Fitting a minibinder to a bacterial DUF1905 protein

The site on this bacterial DUF1905 domain-containing protein poses a mixed chemical problem. Exposed nonpolar side chains on its strands and loops lie among arginines, lysines and a glutamate, so a binder has to cover greasy surface while leaving the polar groups with either partners or water. The structures here are predictions, and every change in binding comes from a computer model's assessment of them, with nothing measured.

Target sequence: MNPNYSLARFTAILQKSTEKRGWTYVIWPESASFFGTRARVKVRASAEGEVFEGSFMPLGDGNHKLPLKGNFLELIEKEVGDQVSISILERLDTGPTCDIS

Starting binder sequence: SLAEEFVEEFVELAKGLPEEAKKELLEIMENAKKEYLKNLNATFEDHAQKIREVLKKYVSEKEAKRIIDVFSKYMIAVHFAWEEENQ

This is the structural model for those sequences.
């Protein structure tokens, strides 16, 4: 049974900074190793079956944060502290466009 | 803007530091923004390391992590502001 095609899947807890203001995000500890880079990586992904585009943002410590927008979190009915399942469907930042045909 | 609000939060957390140290930290943050906006593939790793090196002279590891978290929020805000202007 092949439920979905994806490049990778992981689960994470939705987090927010302990400060009053901040982003809701997840951390995927293997992200830099998987993508082969510590720079920003733009992806098409799904969370709880809903597709979105997001960017793994550098943290400056070699890891990424993947911020999720509030309207998307509302759509998937998740909030800080909840576990989410993320599937990476496609890497979108492939570098310079090259017209090879 | 939200990025400016996070600069203010960063300054508040760093208010007990010498003026020279605060100036150095703010310059690192501005340089990180400039490099990111010139090249969205730039990382913040060098900039974050410089910030950590300044901070460890003055604050605990726990407080340094709080301040680095604000730097991370700042860079995410810079990215989303760029995205709004270019999407």
């Amino acid at each position: 049974m092949n439920p979905n095609y994806s490049l990778a899947r992981f689960t994470a807890i939705l987090q927010k900074s302990t400060e009053k203001r901040g982003w809701t995000y997840v951390i995927w500890p293997e992200s830099a190793s998987f993508f082969g880079t510590r720079a920003r990586v733009k992806v098409r992904a799904s969370a709880e079956g809903e597709v979105f585009e997001g960017s793994f943002m550098p943290l400056g410590d070699g890891n990424h944060k993947l911020p999720l927008k509030g309207n998307f979190l509302e759509l998937i009915e998740k909030e800080v502290g909840d576990q989410v399942s993320i599937s990476i469907l496609e890497r979108l930042d492939t570098g310079p466009t090259c017209d090879i045909s | 803007s939200l990025a400016e609000e996070f600069v203010e939060e960063f300054v508040e957390l760093a208010k007990g530091l010498p003026e020279e140290a605060k100036k150095e930290l703010l310059e690192i943050m501005e340089n990180a923004k400039k490099e990111y906006l010139k090249n969205l593939n730039a990382t913040f790793e060098d900039h974050a390391q410089k910030i950590r090196e300044v901070l460890k002279k003055y604050v605990s590891e726990k407080e340094a992590k709080r301040i680095i978290d604000v730097f991370s929020k700042y860079m995410i805000a810079v990215h989303f502001a760029w995205e709004e202007e270019n999407q």

The binder is a helical protein of 87 residues. In the starting model its fourth helix lies across the target's Trp23, Met57 and Pro67, its first helix meets the target's Arg21 and Trp23, and its third helix reaches the target's Arg38, Pro58 and Gly60. All swaps are in the binder. Each mutant is made from, and compared with, the reference, meaning the best design so far.

Mutant 1. L13M changes a first-helix leucine that only grazes the target's Glu19. Predicted binding is essentially unchanged, and the starting design remains the reference. Met13 finds no lasting partner, and the binder's Glu9 no longer sits near the like charge of the target's Glu19. The position seems too peripheral for an exchange of nonpolar side chains to matter.

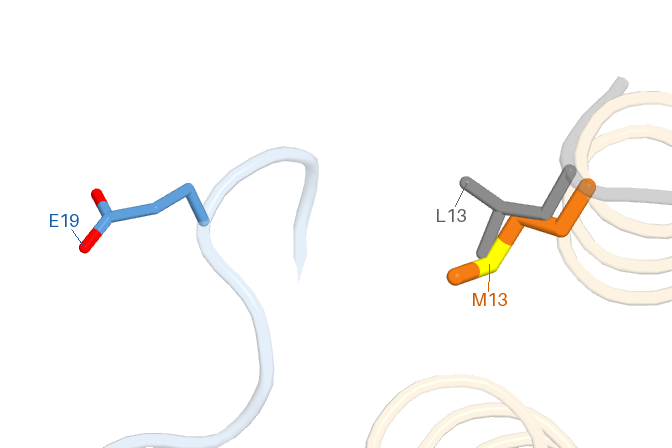
L13M beside the target's Glu19, with the old side chain in gray, the new one in orange and target residues in blue. Only one of the repeated predictions is pictured each time, with dashes for its possible hydrogen bonds; the description keeps to bonds found in a majority of the models.

Mutant 2. H79N replaces a fourth-helix histidine that rests against the target's Met57. The mutant is predicted to bind more tightly and becomes the reference. Asn79 keeps the methionine contact and adds a hydrogen bond to the target's Arg40. One turn along, the binder's Glu83 gains a salt bridge to that arginine and a hydrogen bond to the target's Ser55. The smaller amide may give these polar groups room to organize.

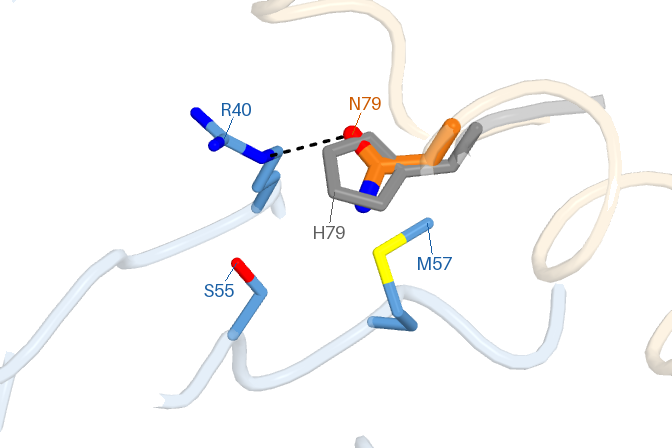
H79N with the target's Arg40, Ser55 and Met57.

Mutant 3. E83S shortens the glutamate that now pairs with the target's Arg40 and Ser55. Computed binding goes down sharply, and the swap is dropped. Ser83 only skims the target's Lys42 and Ser55. The binder settles differently, bringing its Tyr36 and Asn39 into new contacts with the target's Arg40 but losing the salt bridge from its Glu45 to the target's Arg38. Serine probably lacks the reach and charge to serve this basic patch.

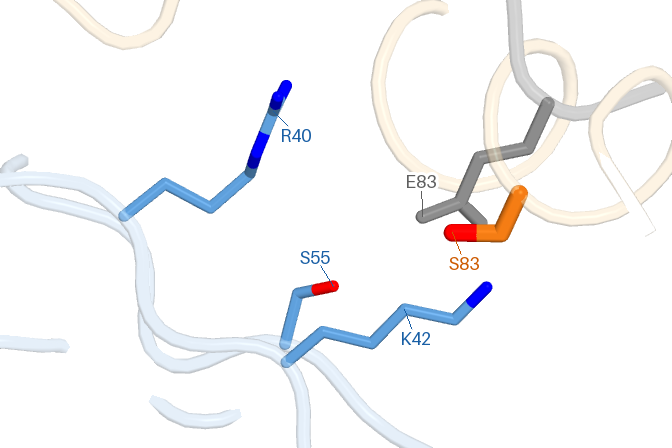
E83S with the target's Arg40, Lys42 and Ser55.

Mutant 4. S72H alters a fourth-helix serine in slight contact with the target's Leu59 and Lys65. The swap is predicted to be tolerated, with no clear gain, so the reference stays. His72 leans on the target's Leu59, while the binder's Asp69 loses its salt bridge to the target's Lys65. The two effects may roughly cancel.

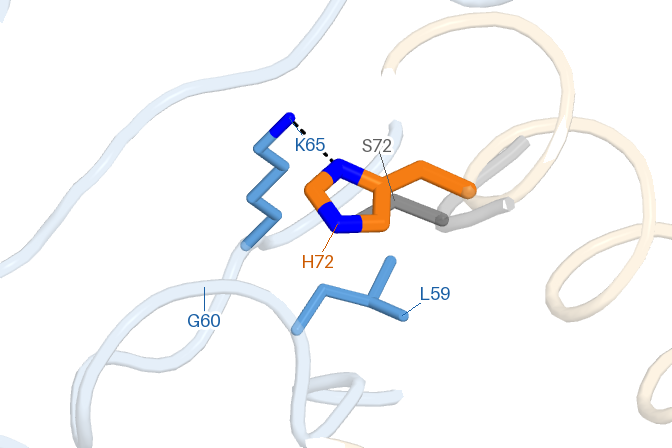
S72H with the target's Leu59, Gly60 and Lys65.

Mutant 5. E45K reverses the charge of a third-helix glutamate that lies against the target's Arg38 and Gly60 and forms a salt bridge with the arginine. The modelled interface deteriorates severely, and Glu45 is retained. No reliable binding arrangement emerges, so there are no new contacts to read. Repulsion between the lysine and the target's Arg38 is a plausible contributor.

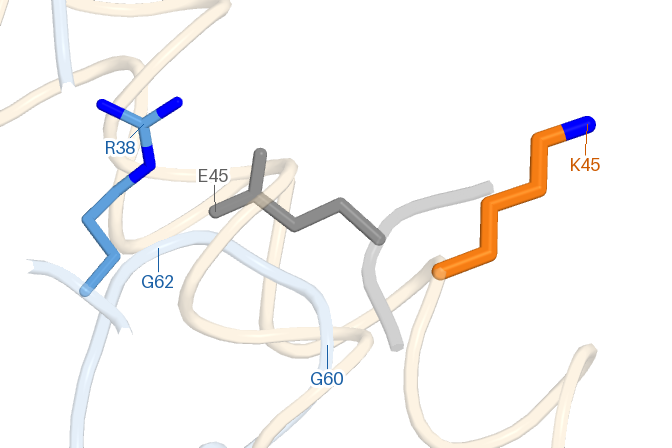
E45K laid onto the earlier design's pose, with the target's Arg38, Gly60 and Gly62.

Mutant 6. Y36K replaces a second-helix tyrosine that lies along the target's Arg40 and hydrogen bonds to it. Predicted binding is far weaker, and the reference is unchanged. The model cannot place this mutant with confidence. An aromatic ring makes a good neighbor for an arginine's flat guanidinium group, whereas lysine removes that surface and probably sets one positive charge against another.

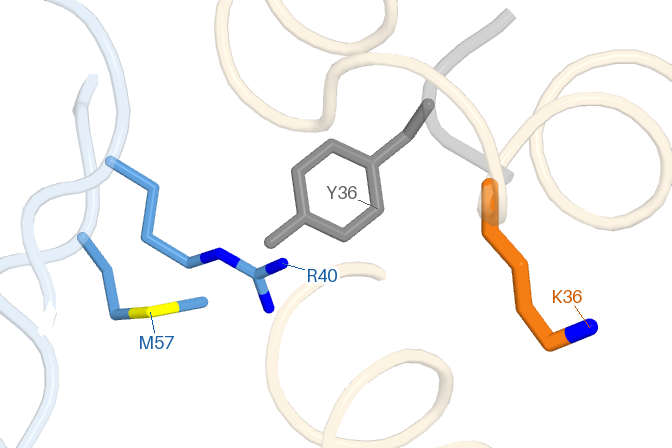
Y36K with the target's Arg40 and Met57.

Mutant 7. I76Q changes the fourth-helix isoleucine nestled among the target's Trp23, Met57 and Pro67. It is predicted to be highly damaging and is discarded. The complex has no dependable geometry. Most likely the amide would have to shed its water in a nonpolar hollow that offers little hydrogen bonding in return.

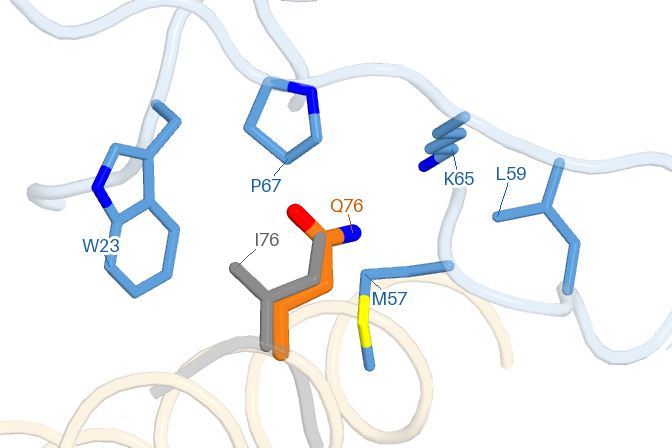
I76Q with the target's Trp23, Met57, Leu59, Lys65 and Pro67.

Mutant 8. I76W puts a large aromatic in place of the same isoleucine, between the target's Trp23, Met57 and Pro67. This mutant is predicted to bind more weakly, so Ile76 stays. Trp76 keeps those neighbors and extends to the target's Tyr25 and Lys65, and the binder's Lys73 now touches the target's Glu19. Broader contact does not ensure a better fit. The smaller penalty than with glutamine suggests that the hollow favors nonpolar groups, but that an indole is too bulky or awkwardly shaped.

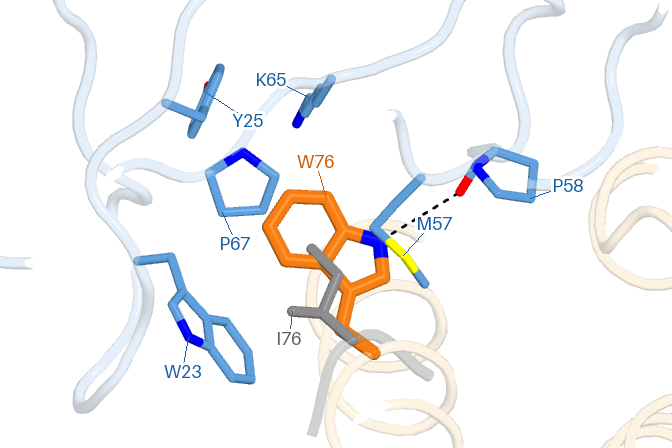
I76W with the target's Trp23, Tyr25, Met57, Pro58, Lys65 and Pro67.

Mutant 9. E83T returns to the glutamate that bridges to the target's Arg40 and hydrogen bonds to its Ser55. Computed binding falls steeply, and the swap is set aside. The model finds no convincing placement for the binder. Threonine, like serine, is short and neutral, which supports the idea that this position needs length, negative charge or both.

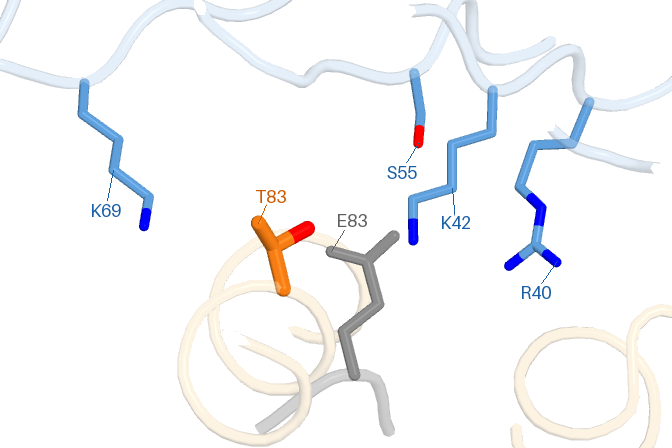
E83T with the target's Arg40, Lys42, Ser55 and Lys69.

Mutant 10. F44Y/Q49E/S72H/K73I alters the third and fourth helices together. In the reference, Phe44 rests on the target's Pro58, Gln49 has no regular partner, and Ser72 brushes the target's Leu59 and Lys65. Lys73 lies against the target's Trp23, bonds to it through its own backbone, and hydrogen bonds to the backbone of the target's Arg21. The modelled interface improves, and all four swaps enter the reference. Tyr44 spans the target's Met57 and Pro58 and hydrogen bonds to the proline's backbone, while Ile73 fits against the target's Glu19, Gly22 and Trp23. Glu49 stays out of contact, and His72 merely skims the target's Lys65. The binder also repositions: its Ala77 meets the target's Trp23, its Tyr36 backbone bonds to the target's Arg40, its Asn39 bonds to the target's Asp93, and its Glu45 gives up the salt bridge to the target's Arg38. Better nonpolar cover around the tryptophan may help, but no single swap can be credited, and S72H alone was neutral.

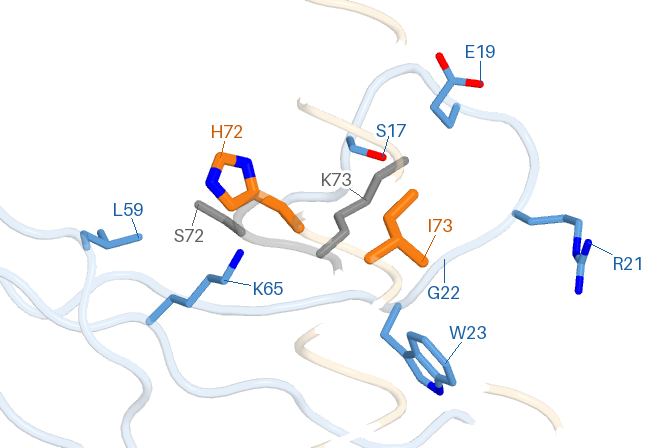
K73I and S72H with the target's Ser17, Glu19, Arg21, Gly22, Trp23, Leu59 and Lys65.

Mutant 11. E45D removes a methylene from Glu45, which now sits against the target's Leu59 and Gly60. Predicted binding is much weaker, and the reference holds. Asp45 makes a salt bridge to the target's Arg38, and the binder's Asn79 regains its hydrogen bond to the target's Arg40. However, the binder's Tyr36 loses its hold on the target's Arg40 and Met57. Negative charge alone is evidently insufficient here, and glutamate's length may help seat the neighboring parts of the binder.

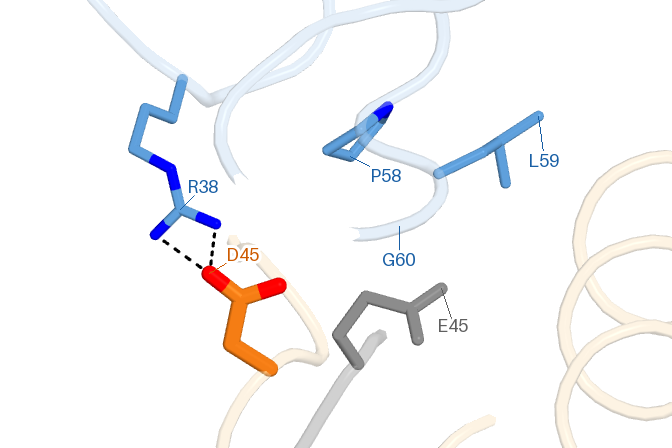
E45D with the target's Arg38, Pro58, Leu59 and Gly60.

Mutant 12. M75Y enlarges a fourth-helix methionine that has only a glancing contact with the target's Met57. The swap is predicted to be severely damaging and is not kept. No trustworthy complex is obtained, and the light original contact does not explain so large a loss. A rigid ring might crowd the interface or disturb the binder's own helices.

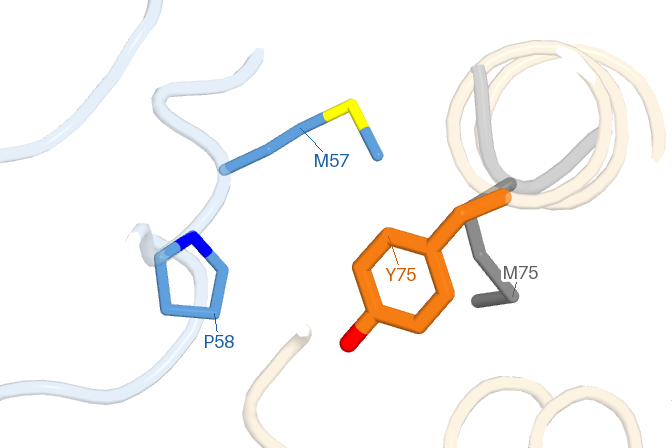
M75Y laid onto the earlier design's pose, with the target's Met57 and Pro58.

Mutant 13. E45Y places an aromatic ring where Glu45 meets the target's Leu59 and Gly60. Computed binding drops a long way, leaving the reference as it is. Tyr45 touches the target's Arg38, Pro58, Leu59 and Gly62, and hydrogen bonds to the target backbone at Gly62 and Asn63. The binder's Asn79 and Glu83 re-engage the target's Arg40, but its Phe6 leaves the target's Trp23, and its Tyr36 loses both the backbone bond to the target's Arg40 and the contact with Met57. As with aspartate, local gains accompany losses around Tyr36, suggesting that position 45 influences how the whole binder sits.

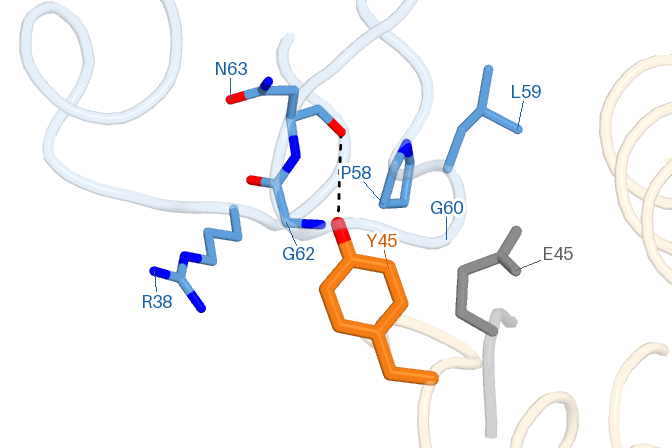
E45Y with the target's Arg38, Pro58, Leu59, Gly60, Gly62 and Asn63.

Mutant 14. N41D adds a negative charge to the loop before the third helix, where Asn41 lightly contacts the target's Thr37 and Ala39. It is predicted to be advantageous, and the mutant takes over as the reference. Asp41 hydrogen bonds to the target's Thr37. The binder's Asn39 trades its bond to the target's Asp93 for one to the backbone of the target's Arg40, while the binder's Tyr44 loses its bond to the backbone of the target's Pro58. A carboxylate is a strong acceptor and may also suit this arginine-bearing target loop electrostatically.

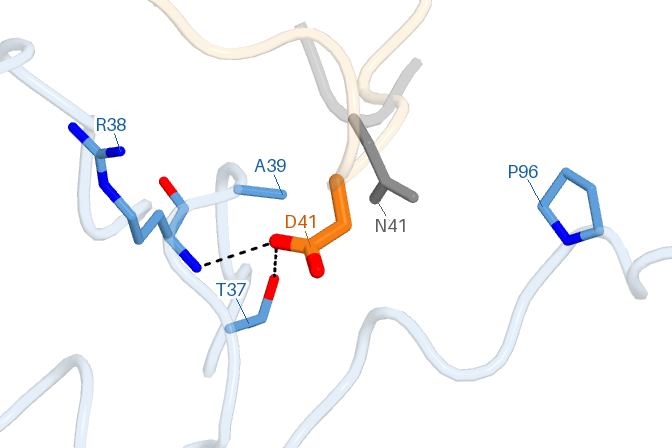
N41D with the target's Thr37, Arg38, Ala39 and Pro96.

Mutant 15. L2I/E5Q/N39G/D69R touches several edges of the interface. Beforehand, Leu2 contacts the target's Trp23, Glu5 forms a salt bridge with its Arg21, Asn39 lies against its Arg40 and bonds to that residue's backbone, and Asp69 sits by its Ser17, near the like charge of its Glu19. The mutant is predicted to bind more weakly, and none of the swaps is carried forward. Ile2 still meets the tryptophan, Gln5 holds the target's Arg21 by a hydrogen bond only, and Gly39 hardly reaches the target's Ala39 and Arg40. Arg69 gains a salt bridge to the target's Glu19 and a hydrogen bond to its Thr18. The losses at the arginines may outweigh this attractive pairing, though the effects cannot be separated.

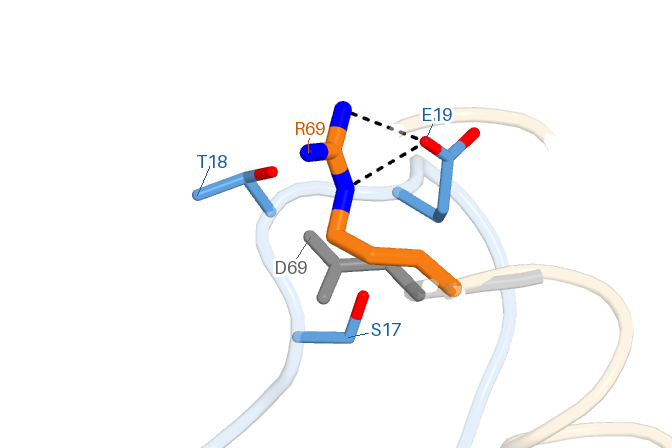
D69R with the target's Ser17, Thr18 and Glu19.

Mutant 16. E9N/Y36K/N79Y/Q87E changes residues across the binder. Glu9 pairs with the target's Arg21 while lying near its Glu19, and Tyr36 covers the target's Arg40, Met57 and Pro58, with a backbone bond to the arginine. Asn79 bonds to the target's Ser55 and touches its Met57, and the terminal Gln87 has no persistent contact. The modelled interface deteriorates badly, so the reference stands. The binder's position on the target is left uncertain. Y36K was very damaging alone in an earlier background and could account for this, leaving the other swaps unjudged.

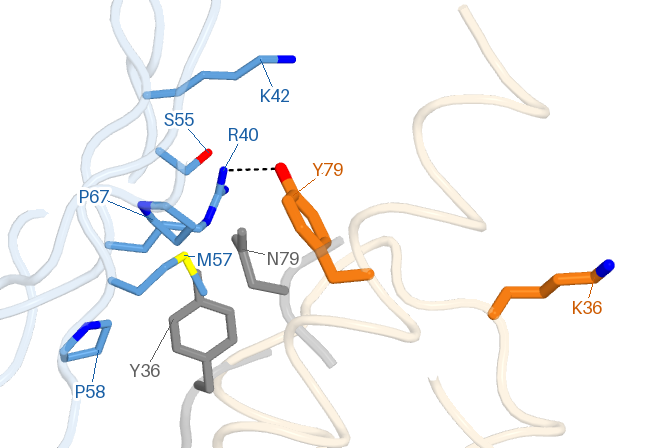
N79Y and Y36K with the target's Arg40, Lys42, Ser55, Met57, Pro58 and Pro67.

Mutant 17. L2F replaces the first-helix leucine that lies against the target's Trp23. Computed binding goes down, and Leu2 is kept. Phe2 touches the same tryptophan and gains no other partner. The contacts do not explain the decline, although a flat ring may fit this spot less comfortably than leucine.

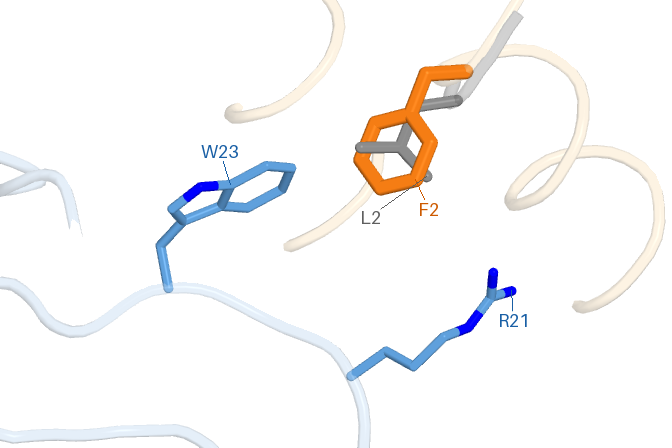
L2F with the target's Arg21 and Trp23.

Mutant 18. Y44D exchanges the third-helix tyrosine resting on the target's Ala39 and Pro58 for a small acid. Predicted binding is stronger, and this mutant becomes the reference. The backbone of Asp44 hydrogen bonds to the backbone of the target's Pro58, and the binder's Thr43 now lies along the target's Pro58, Leu59 and Gly60. Since the new bond uses main-chain atoms, the benefit may come from removing the ring and letting this segment approach the target strand.

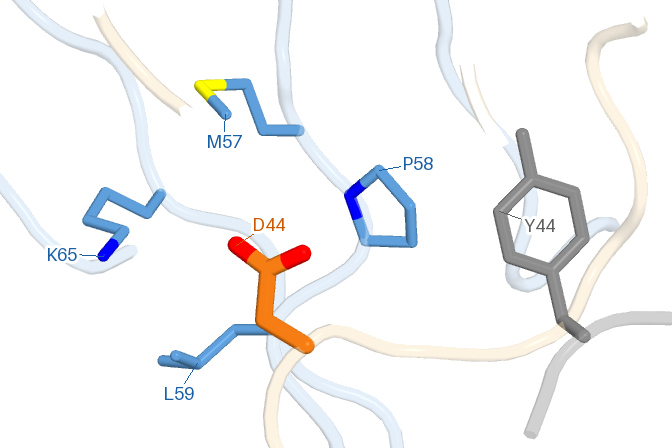
Y44D with the target's Met57, Pro58, Leu59 and Lys65, the old binder laid onto the new pose.

Mutant 18 is the best design overall. It carries N41D/F44D/Q49E/S72H/K73I/H79N relative to the start, and it is predicted to bind far more tightly, with a confidently modelled interface.

Final binder sequence: SLAEEFVEEFVELAKGLPEEAKKELLEIMENAKKEYLKNLDATDEDHAEKIREVLKKYVSEKEAKRIIDVFHIYMIAVNFAWEEENQ

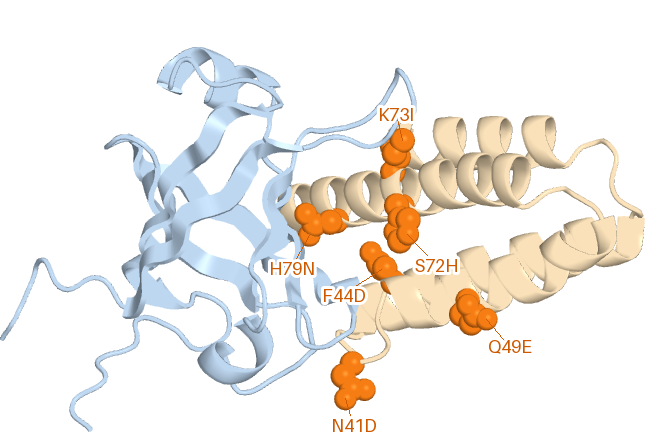
The whole final complex, with the target in pale blue, the binder in pale orange and side chains that differ from the start as orange spheres.

The predictions favor a nonpolar center fitted to the target's Trp23, Met57 and Pro67. Binder position 76 does best with isoleucine, ahead of both a polar amide and a bulky indole. The binder's Leu2, Phe6, Ile73, Ala77 and Phe80 complete the cover of the tryptophan, although Ile73 was tested only in combination.

Around the target's Arg40 and Ser55, the model prefers an aromatic tyrosine at binder position 36, a compact amide at 79 and a long acid at 83. Along the target's Pro58 to Gly60, it favors close backbone contact, with a small aspartate at binder position 44 and glutamate at 45. Acids also suit the rim: the binder's Asp41 lies by the target's Ala39, its Asp46 pairs with the target's Arg38, and its Glu5 and Glu9 pair with the target's Arg21. Binder positions 13 and 72 appear more permissive.

The predictions argue against lysine at binder positions 36 and 45, short neutral side chains at 83, aspartate at 45, and the larger rings tried at 2, 45, 75 and 76. An added salt bridge or a wider contact appears worthwhile only when the rest of the binder stays well seated.